Engineer: The target is Virulence factor domain-containing protein: MTDYQVTRWRELPSMVAARSGDETVKTTLAPRFQEAIDEAAMRLGDTGADDYLAGWDRSAWTEAEGSPADVLDRVVAGLEAEWPAERVAGYLDGLGR

The starting antibody Fv, numbered sequentially along each chain, is: VH: QVQLVQSGAEVKKPGASVKVSCKASGYIFTSYAINWMRQAPGQGLEWMGWIAPYNGEITYADKFQGRVTFTLDTSISTAYMELSRLRSDDTAVYYCARSYHAPAYVGGKYWGQGTLVTVSS VL: DVVMTQSPLSLPVTLGQPASISCRSSQSLLESYVLGNLHWYLQKPGQSPQLLIYLEFLLTSGVPDRFSGSGSGTDFTLKISRVEAEDVGVYYCMQALQAIRTFGQGTKLEIK

Predicted structure:
Amino acid sequence: MTDYQVTRWRELPSMVAARSGDETVKTTLAPRFQEAIDEAAMRLGDTGADDYLAGWDRSAWTEAEGSPADVLDRVVAGLEAEWPAERVAGYLDGLGR
Amino acid sequence: QVQLVQSGAEVKKPGASVKVSCKASGYIFTSYAINWMRQAPGQGLEWMGWIAPYNGEITYADKFQGRVTFTLDTSISTAYMELSRLRSDDTAVYYCARSYHAPAYVGGKYWGQGTLVTVSS
Amino acid sequence: DVVMTQSPLSLPVTLGQPASISCRSSQSLLESYVLGNLHWYLQKPGQSPQLLIYLEFLLTSGVPDRFSGSGSGTDFTLKISRVEAEDVGVYYCMQALQAIRTFGQGTKLEIK
């Protein structure tokens, strides 16, 4: 059985891992996500290590069907489709109100 | 492209001071911290401290406290490191590096090319 | 202050074979956080260091997925599943738990 886990900074996804037995594959999302995380951290918080690190979270491992590579590709594609550049920009614009 | 360009090599005598510059381009200078590191010939990396342009915070590693000063000139997007009372064991390549993420504590992704400072009598 | 101890200090590897580098901290790097405050750098011959992995396992943009990181608060590992010629250089771990950063001594990876 394959499990996957998403790593986020606050609501912004950053990385996906998928595993089955001893096989684990992982990848980062498109560059716009890390760029947005950098911008969000500056807009929301002081730059102290505690505030930044507190924003990171990893989801529970979630069961999914398929090989780790197939699950990884599918989850990444879904997350990137959920967060097109326009939604990322809107998310950032809403910070600091 | 993010770039950090450092000043040229320096040769100094014991007891003198050296000031290394680090000019940044390709990003908003005041948004990211600058770390300073050094590497003695044939040795590993040593962290000297960092300076945050966005709030003015400075941290010096204990080993350098009292001998090192970090300053900024934000009008030209430049950071400076000055090390005083130089000793022969301060001979090293000195690096500036911008943090990979804001805030400063994630680590340096973008590095300058290094500045060799040689301290000899 | 946190001391970072790397092993091995010298790592000759045959092309195409896996490699593993260990880094141990003198105190836990996970205090109250989901991710350990541990980063990996590579300094290729004649170059400035570059960040490979941050926060234990997050790959820097452009780093091949044959690199991976893992950790357990005080014990951290960087793995290369299949070593290529471009992987030659000195690998450093760095902790950033508190304001003070500390590098390990470095591990020189060479092709034998």
């Amino acid at each position: 059985m394959t499990d996957y886990q998403v790593t986020r900074w606050r609501e912004l996804p950053s990385m996906v891992a998928a595993r089955s037995g001893d096989e684990t594959v992982k990848t980062t999302l498109a560059p716009r996500f890390q760029e947005a995380i950098d911008e969000a951290a500056m807009r929301l918080g002081d730059t102290g290590a505690d505030d930044y690190l507190a924003g990171w979270d990893r989801s529970a491992w979630t069961e999914a069907e398929g090989s780790p590579a197939d699950v990884l590709d599918r989850v990444v594609a879904g997350l990137e489709a959920e967060w097109p550049a326009e939604r990322v920009a809107g998310y950032l614009d809403g910070l600091g109100r | 492209q993010v770039q950090l360009v450092q000043s040229g090599a320096e040769v100094k005598k014991p007891g003198a001071s050296v000031k290394v510059s680090c000019k940044a381009s390709g990003y908003i200078f005041t948004s990211y911290a600058i770390n300073w590191m050094r590497q003695a010939p044939g040795q590993g990396l040593e962290w000297m401290g960092w300076i945050a342009p966005y709030n003015g915070e400075i941290t010096y590693a204990d080993k350098f406290q009292g001998r090192v000063t970090f300053t900024l000139d934000t009008s030209i997007s430049t950071a400076y490191m000055e090390l005083s009372r130089l000793r022969s064991d301060d001979t090293a390549v000195y690096y500036c590096a911008r943090s990979y993420h804001a805030p400063a504590y994630v680590g340096g992704k973008y590095w300058g090319q290094g500045t060799l400072v040689t301290v000899s009598s | 202050d946190v001391v970072m101890t790397q092993s091995p200090l010298s790592l000759p590897v045959t092309l195409g074979q896996p490699a593993s580098i260990s880094c141990r901290s003198s105190q836990s790097l996970l205090e109250s956080y989901v991710l350990g405050n541990l980063h990996w750098y590579l300094q290729k011959p004649g170059q400035s260091p570059q960040l490979l992995i941050y926060l234990e396992f997050l790959l820097t943009s452009g780093v091949p997925d044959r690199f991976s990181g893992s950790g357990s608060g005080t014990d951290f590992t960087l793995k290369i599943s299949r070593v290529e010629a471009e992987d030659v250089g000195v690998y450093y771990c760095m902790q950033a738990l508190q304001a003070i950063r500390t590098f390990g001594q470095g591990t020189k990876l060479e092709i034998k």

Analyst: None of these binders has been made or assayed, so all structures and outcomes are predictions.

Engineer: The first candidate combines VH Y54K and VL Y33E. What do those tyrosines touch?

Analyst: VH Y54 rests against target M42 and T47, while VL Y33 contacts target L53 and hydrogen-bonds to D50. Predicted affinity falls. No reliable pose emerges, and the two effects cannot be separated.

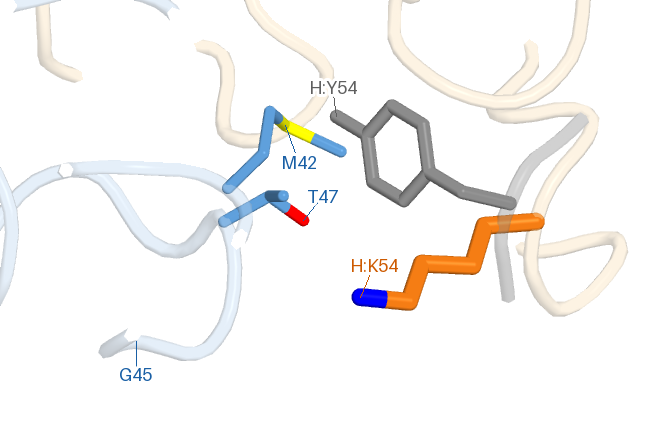
VH Y54K overlaid on the earlier pose near target M42, G45 and T47, with the old side chain gray, the new one orange and target residues blue. Only one of the repeated predictions is pictured each time, with dashes for its possible hydrogen bonds; the description keeps to bonds found in a majority of the models.

Engineer: What about pairing VH Y54K with VH Y32F?

Analyst: VH Y32 only grazes target D38, and VH Y54 lies on M42 and T47. This pair also lowers predicted affinity. Its placement is uncertain, so the contacts offer no explanation.

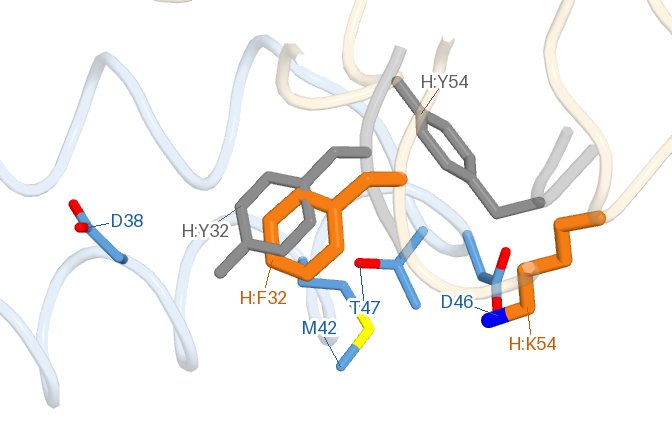
VH Y54K and VH Y32F with target D38, M42, D46 and T47.

Engineer: And VH Y32N alone, at that light contact with target D38?

Analyst: Predicted affinity falls, with no dependable pose. The ring may help support the binder's loops in a way that a small amide cannot.

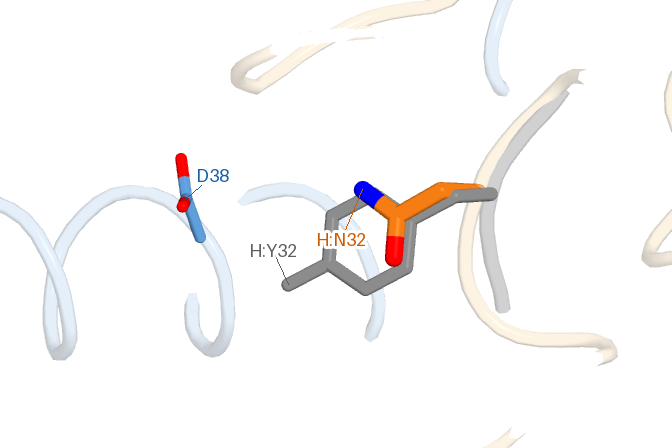
VH Y32N overlaid on the earlier pose beside target D38.

Engineer: How does VL L35T fare?

Analyst: The leucine lies against target W56 and R58, and replacing it reduces predicted affinity. The new contacts are unresolved, but threonine's hydroxyl may be a poor match for the tryptophan's largely nonpolar surface.

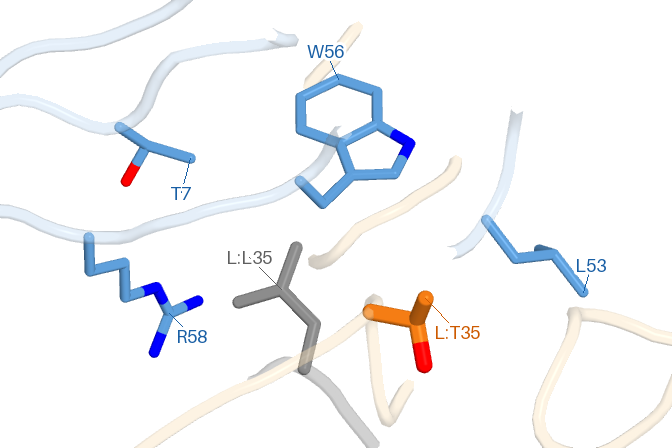
VL L35T with target T7, L53, W56 and R58.

Engineer: VL L58V shortens another leucine. What happens?

Analyst: VL L58 touches target M15 and W56. Predicted affinity is essentially unchanged, so the starting design remains the baseline. The pose shifts, leaving valine just brushing target T28. VL Y33 and V34 gain contact with target W56, and VL L35 with target M15. That may offset VL N37 losing target L53 and VL L55 losing both L53 and W56.

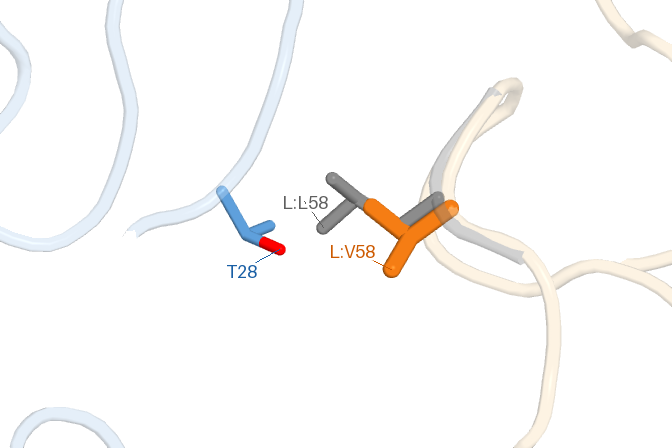
VL L58V near target T28, with the old binder overlaid on the new pose.

Engineer: Suppose VH S31K, Y32F and Y105D come together with VL Y54F.

Analyst: VH S31 and Y32 skim target M42 and D38 respectively, VH Y105 has no stable partner, and the framework residue VL Y54 hydrogen-bonds to target Q34. Predicted affinity drops, and the pose is unclear. Phenylalanine cannot make that bond, though any of these substitutions could be responsible.

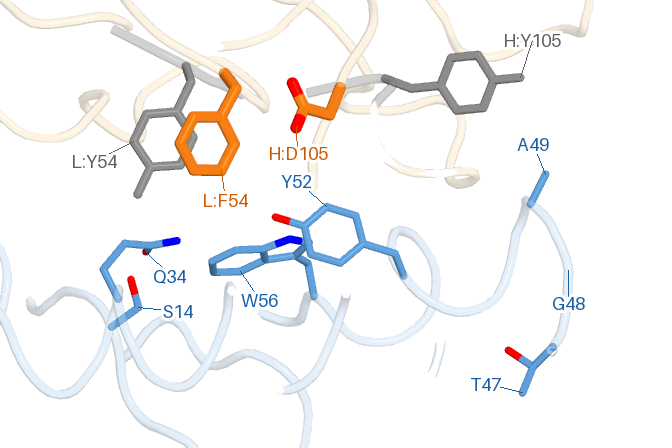
VL Y54F and VH Y105D with target residues including Q34, A49, Y52 and W56.

Engineer: What of VH Y54K and H101I with VL L35V and F57Y?

Analyst: VH Y54 meets target M42 and T47, and VH H101 contacts target D38 and hydrogen-bonds to Q34. VL L35 touches target W56 and R58, and VL F57 target M15 and R58. The set lowers predicted affinity, and without a trustworthy pose the cause stays open.

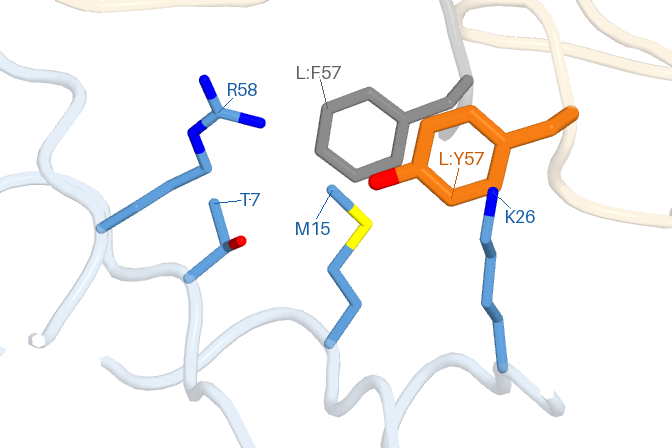
VL F57Y with target T7, M15, K26 and R58.

Engineer: And VH Y54H and Y105L with VL N37M and F57R?

Analyst: VH Y54 and VL F57 have the contacts just described, VH Y105 has no steady one, and VL N37 sits against target L53. Again predicted affinity falls, with no settled pose. Arginine near target R58 could be repelled, but it is not tested alone.

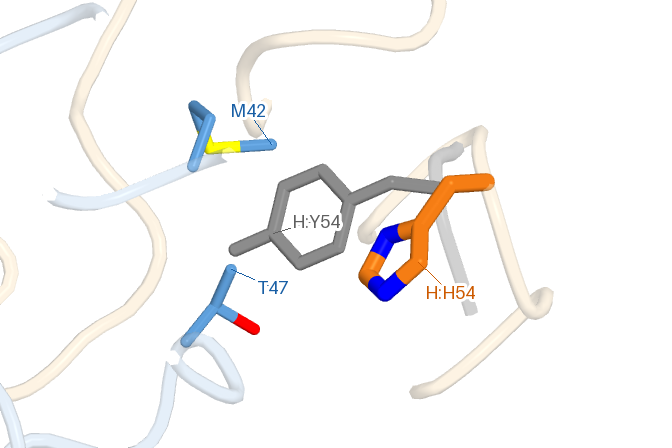
VH Y54H overlaid on the earlier pose near target M42 and T47.

Engineer: Next is VH H101I with VL N37L.

Analyst: These replace the histidine at target Q34 and D38 and the asparagine at target L53. Predicted affinity rises, making this the baseline. In a shifted pose, VH I101 nestles against target D38, A41 and Y52, while VL L37 keeps the L53 contact. VH Y100 and VL Y54 gain hydrogen bonds to target D38. VL V34 gains target W56 but loses its backbone bond to R58, and VH Y54 and P103 lose target M42 and T47 respectively. Nonpolar side chains plausibly suit this helical surface, though the credit belongs to the pair.

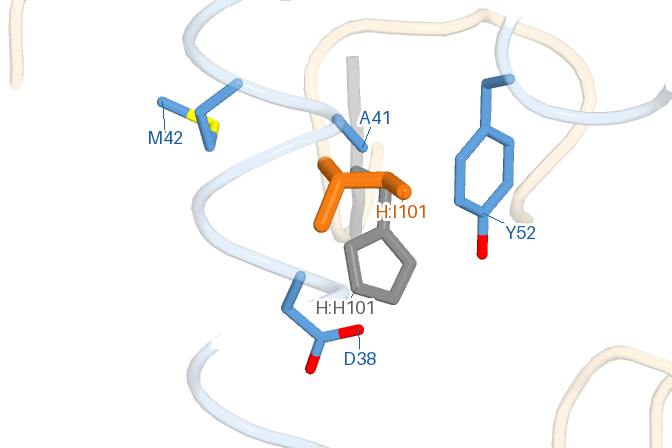
VH H101I with target D38, A41, M42 and Y52, the old binder overlaid on the new pose.

Engineer: From there, what do VL Y33R, Y54W, L55R and T60I do?

Analyst: VL Y33 now contacts target L53 and A54, VL Y54 bonds to target Q34 and D38, VL L55 lies on target Y52 and L53, and VL T60 grazes target Q34. Predicted affinity falls sharply, and the binder cannot be placed reliably. Losing the bonding hydroxyl and putting charges beside target L53 are both plausible causes.

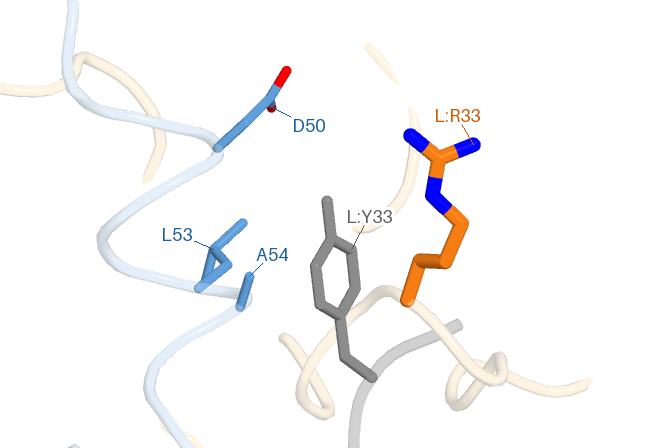
VL Y33R overlaid on the earlier pose near target D50, L53 and A54.

Engineer: What does VH Y100A show?

Analyst: That tyrosine hydrogen-bonds to target D38, and without it predicted affinity declines. Alanine makes no lasting contact, which suggests that reaching the carboxylate with a donor matters.

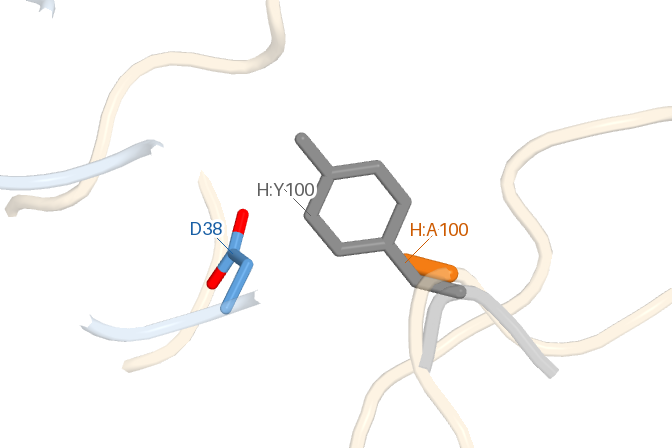
VH Y100A beside target D38.

Engineer: And VL Y54G?

Analyst: It removes the side chain bonded to target Q34 and D38. The fall in predicted affinity is large, with no credible pose. This tyrosine probably anchors the interface, although glycine may also loosen the framework.

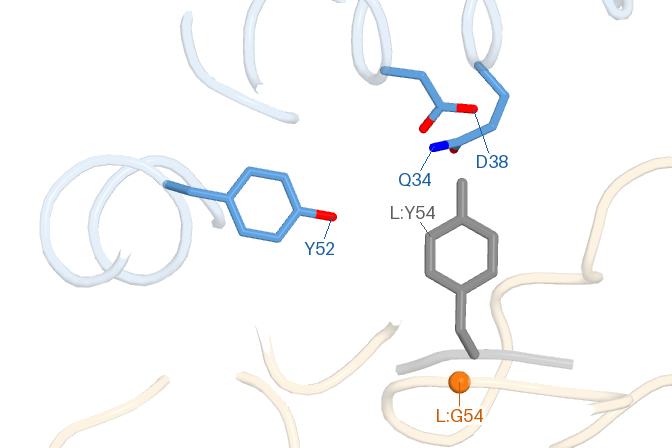
VL Y54G with target Q34, D38 and Y52.

Engineer: How about VL E31F?

Analyst: The glutamate has no consistent target contact. Predicted affinity rises, and the substitution joins the baseline. Phenylalanine settles on target L53, likely covering nonpolar surface that a carboxylate suits poorly. VH I101 gains target M42, while VL Y33 leaves target L53 and A54, and VL L55 also leaves L53.

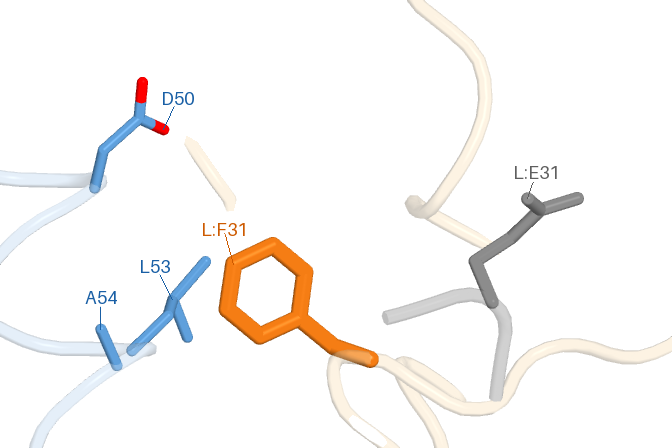
VL E31F with target D50, L53 and A54, the old binder overlaid on the new pose.

Engineer: Take VH Y32L, P103N and Y105N with VL L37H.

Analyst: VH Y32 brushes target M42 and D46, VH P103 contacts target D46 and A49, and VH Y105 both leans on and hydrogen-bonds to target Y52. VL L37 just reaches target L53. Predicted affinity drops steeply. The geometry is uncertain, but trading several packing groups for polar ones may be the cost.

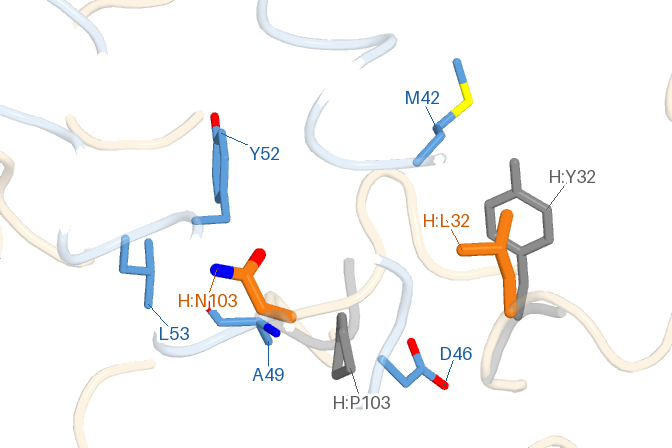
VH P103N and VH Y32L overlaid on the earlier pose near target M42, D46, A49, Y52 and L53.

Engineer: Does VL A96S change anything?

Analyst: The alanine has no persistent contact with the target. Predicted affinity falls. Serine has none either, so contacts do not explain this result.

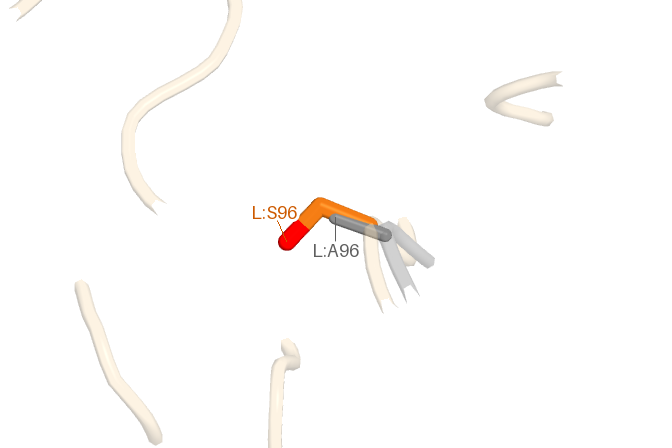
VL A96S, with no target residue close enough to draw.

Engineer: What about VH Y54K, A102P and P103G with VL L35V?

Analyst: VH Y54 touches target T47, VH A102 grazes target D46, VH P103 meets target D46 and A49, and VL L35 lies on target W56. Predicted affinity rises, and all four carry forward. VH P102 fits against target M42, G45 and D46, and VH G103 makes a backbone hydrogen bond to D46, which VH K54 only skims. VL V35 retains target W56.

Elsewhere, VH Y105 gains target A49 and a hydrogen bond to D50, VL L55 regains target L53, and VH I101 loses target D38 and M42. Moving the proline may let CDR-H3 follow the target loop more closely, though no candidate isolates that. VH Y54K and VL L35V also appear in losing combinations, so their own value is unknown.

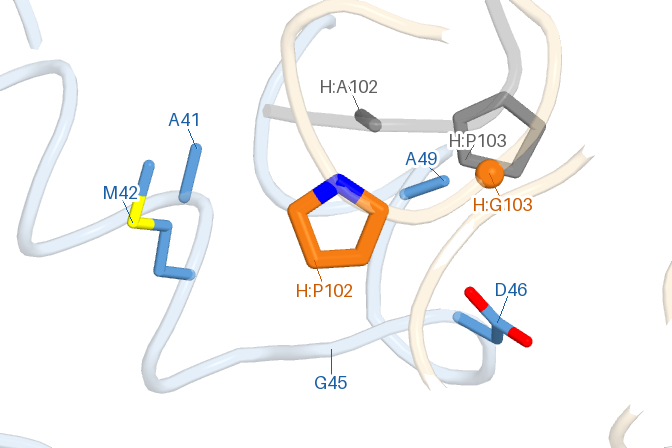
VH A102P and VH P103G with target A41, M42, G45, D46 and A49.

Engineer: And VL Y33E by itself?

Analyst: In this baseline the tyrosine no longer holds a steady contact. Predicted affinity goes up, so the glutamate is kept. It finds no stable partner either, and VL L55 trades target L53 for W56, which does not clearly explain the gain. The first candidate removed this tyrosine while it still engaged the target, so context may matter.

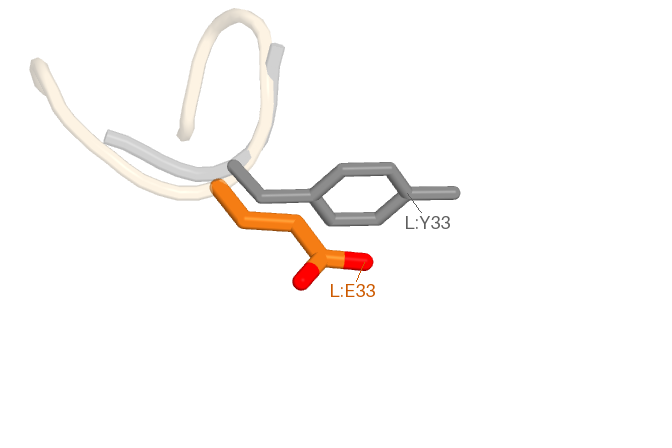
VL Y33E, with no target residue near enough to show.

Engineer: What happens with VH Y105S and VL F57W?

Analyst: VH Y105 contacts target A49 and L53 and bonds to D50, while VL F57 rests on target M15 and W56. Predicted affinity falls. Serine keeps only target L53, and tryptophan adds target T7 to the existing contacts. Losing the tyrosine's bond and packing may outweigh that addition, but the effects are not separated.

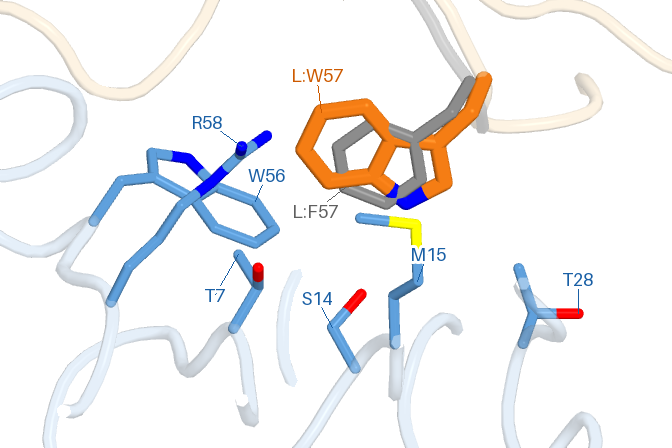
VL F57W with target T7, S14, M15, T28, W56 and R58.

Engineer: Which design is best overall?

Analyst: The one carrying VH Y54K, H101I, A102P and P103G with VL E31F, Y33E, L35V and N37L. Its predicted affinity is far above the starting design's, and its interface is modelled with confidence: VH: QVQLVQSGAEVKKPGASVKVSCKASGYIFTSYAINWMRQAPGQGLEWMGWIAPKNGEITYADKFQGRVTFTLDTSISTAYMELSRLRSDDTAVYYCARSYIPGAYVGGKYWGQGTLVTVSS VL: DVVMTQSPLSLPVTLGQPASISCRSSQSLLFSEVVGLLHWYLQKPGQSPQLLIYLEFLLTSGVPDRFSGSGSGTDFTLKISRVEAEDVGVYYCMQALQAIRTFGQGTKLEIK

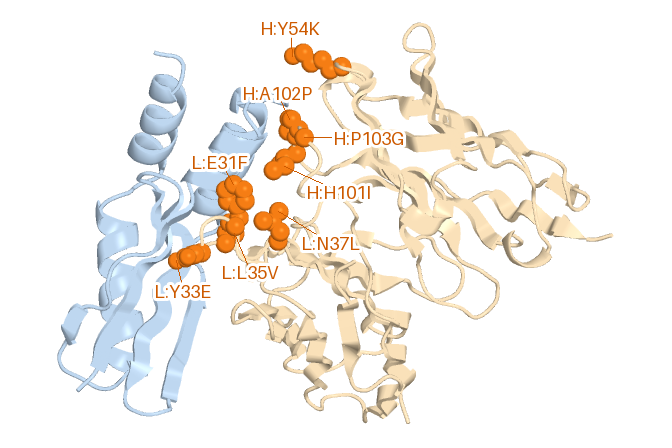
The final complex, with the target pale blue, the binder pale orange and side chains that differ from the start as orange spheres.

Engineer: So what does this target want from a binder?

Analyst: The predictions favor tyrosines at VL 54 and VH 100, both hydrogen-bonding to target D38, with VL Y54 also reaching target Q34. Single substitutions support each, as well as phenylalanine at VL 31, which covers target L53 and A54.

Evidence from combined substitutions favors nonpolar VH I101 against target A41 and Y52, and VL L37 against target L53. It also favors proline then glycine at VH 102 and 103 beside target D46, and tyrosine at VH 105 spanning target A49, D50 and L53. Around target W56, the model places a hydrophobic cluster of VL V34, V35, L55, F57 and L58. VL E56 adds a salt bridge to target R58, and VL L59 a backbone bond to target Q34.

The predictions disfavor trimming the bonding tyrosines or putting polar groups into the nonpolar contacts, as with VL L35T. They also disfavor VH Y32N and VL A96S, so a position with little target contact is not necessarily free to change.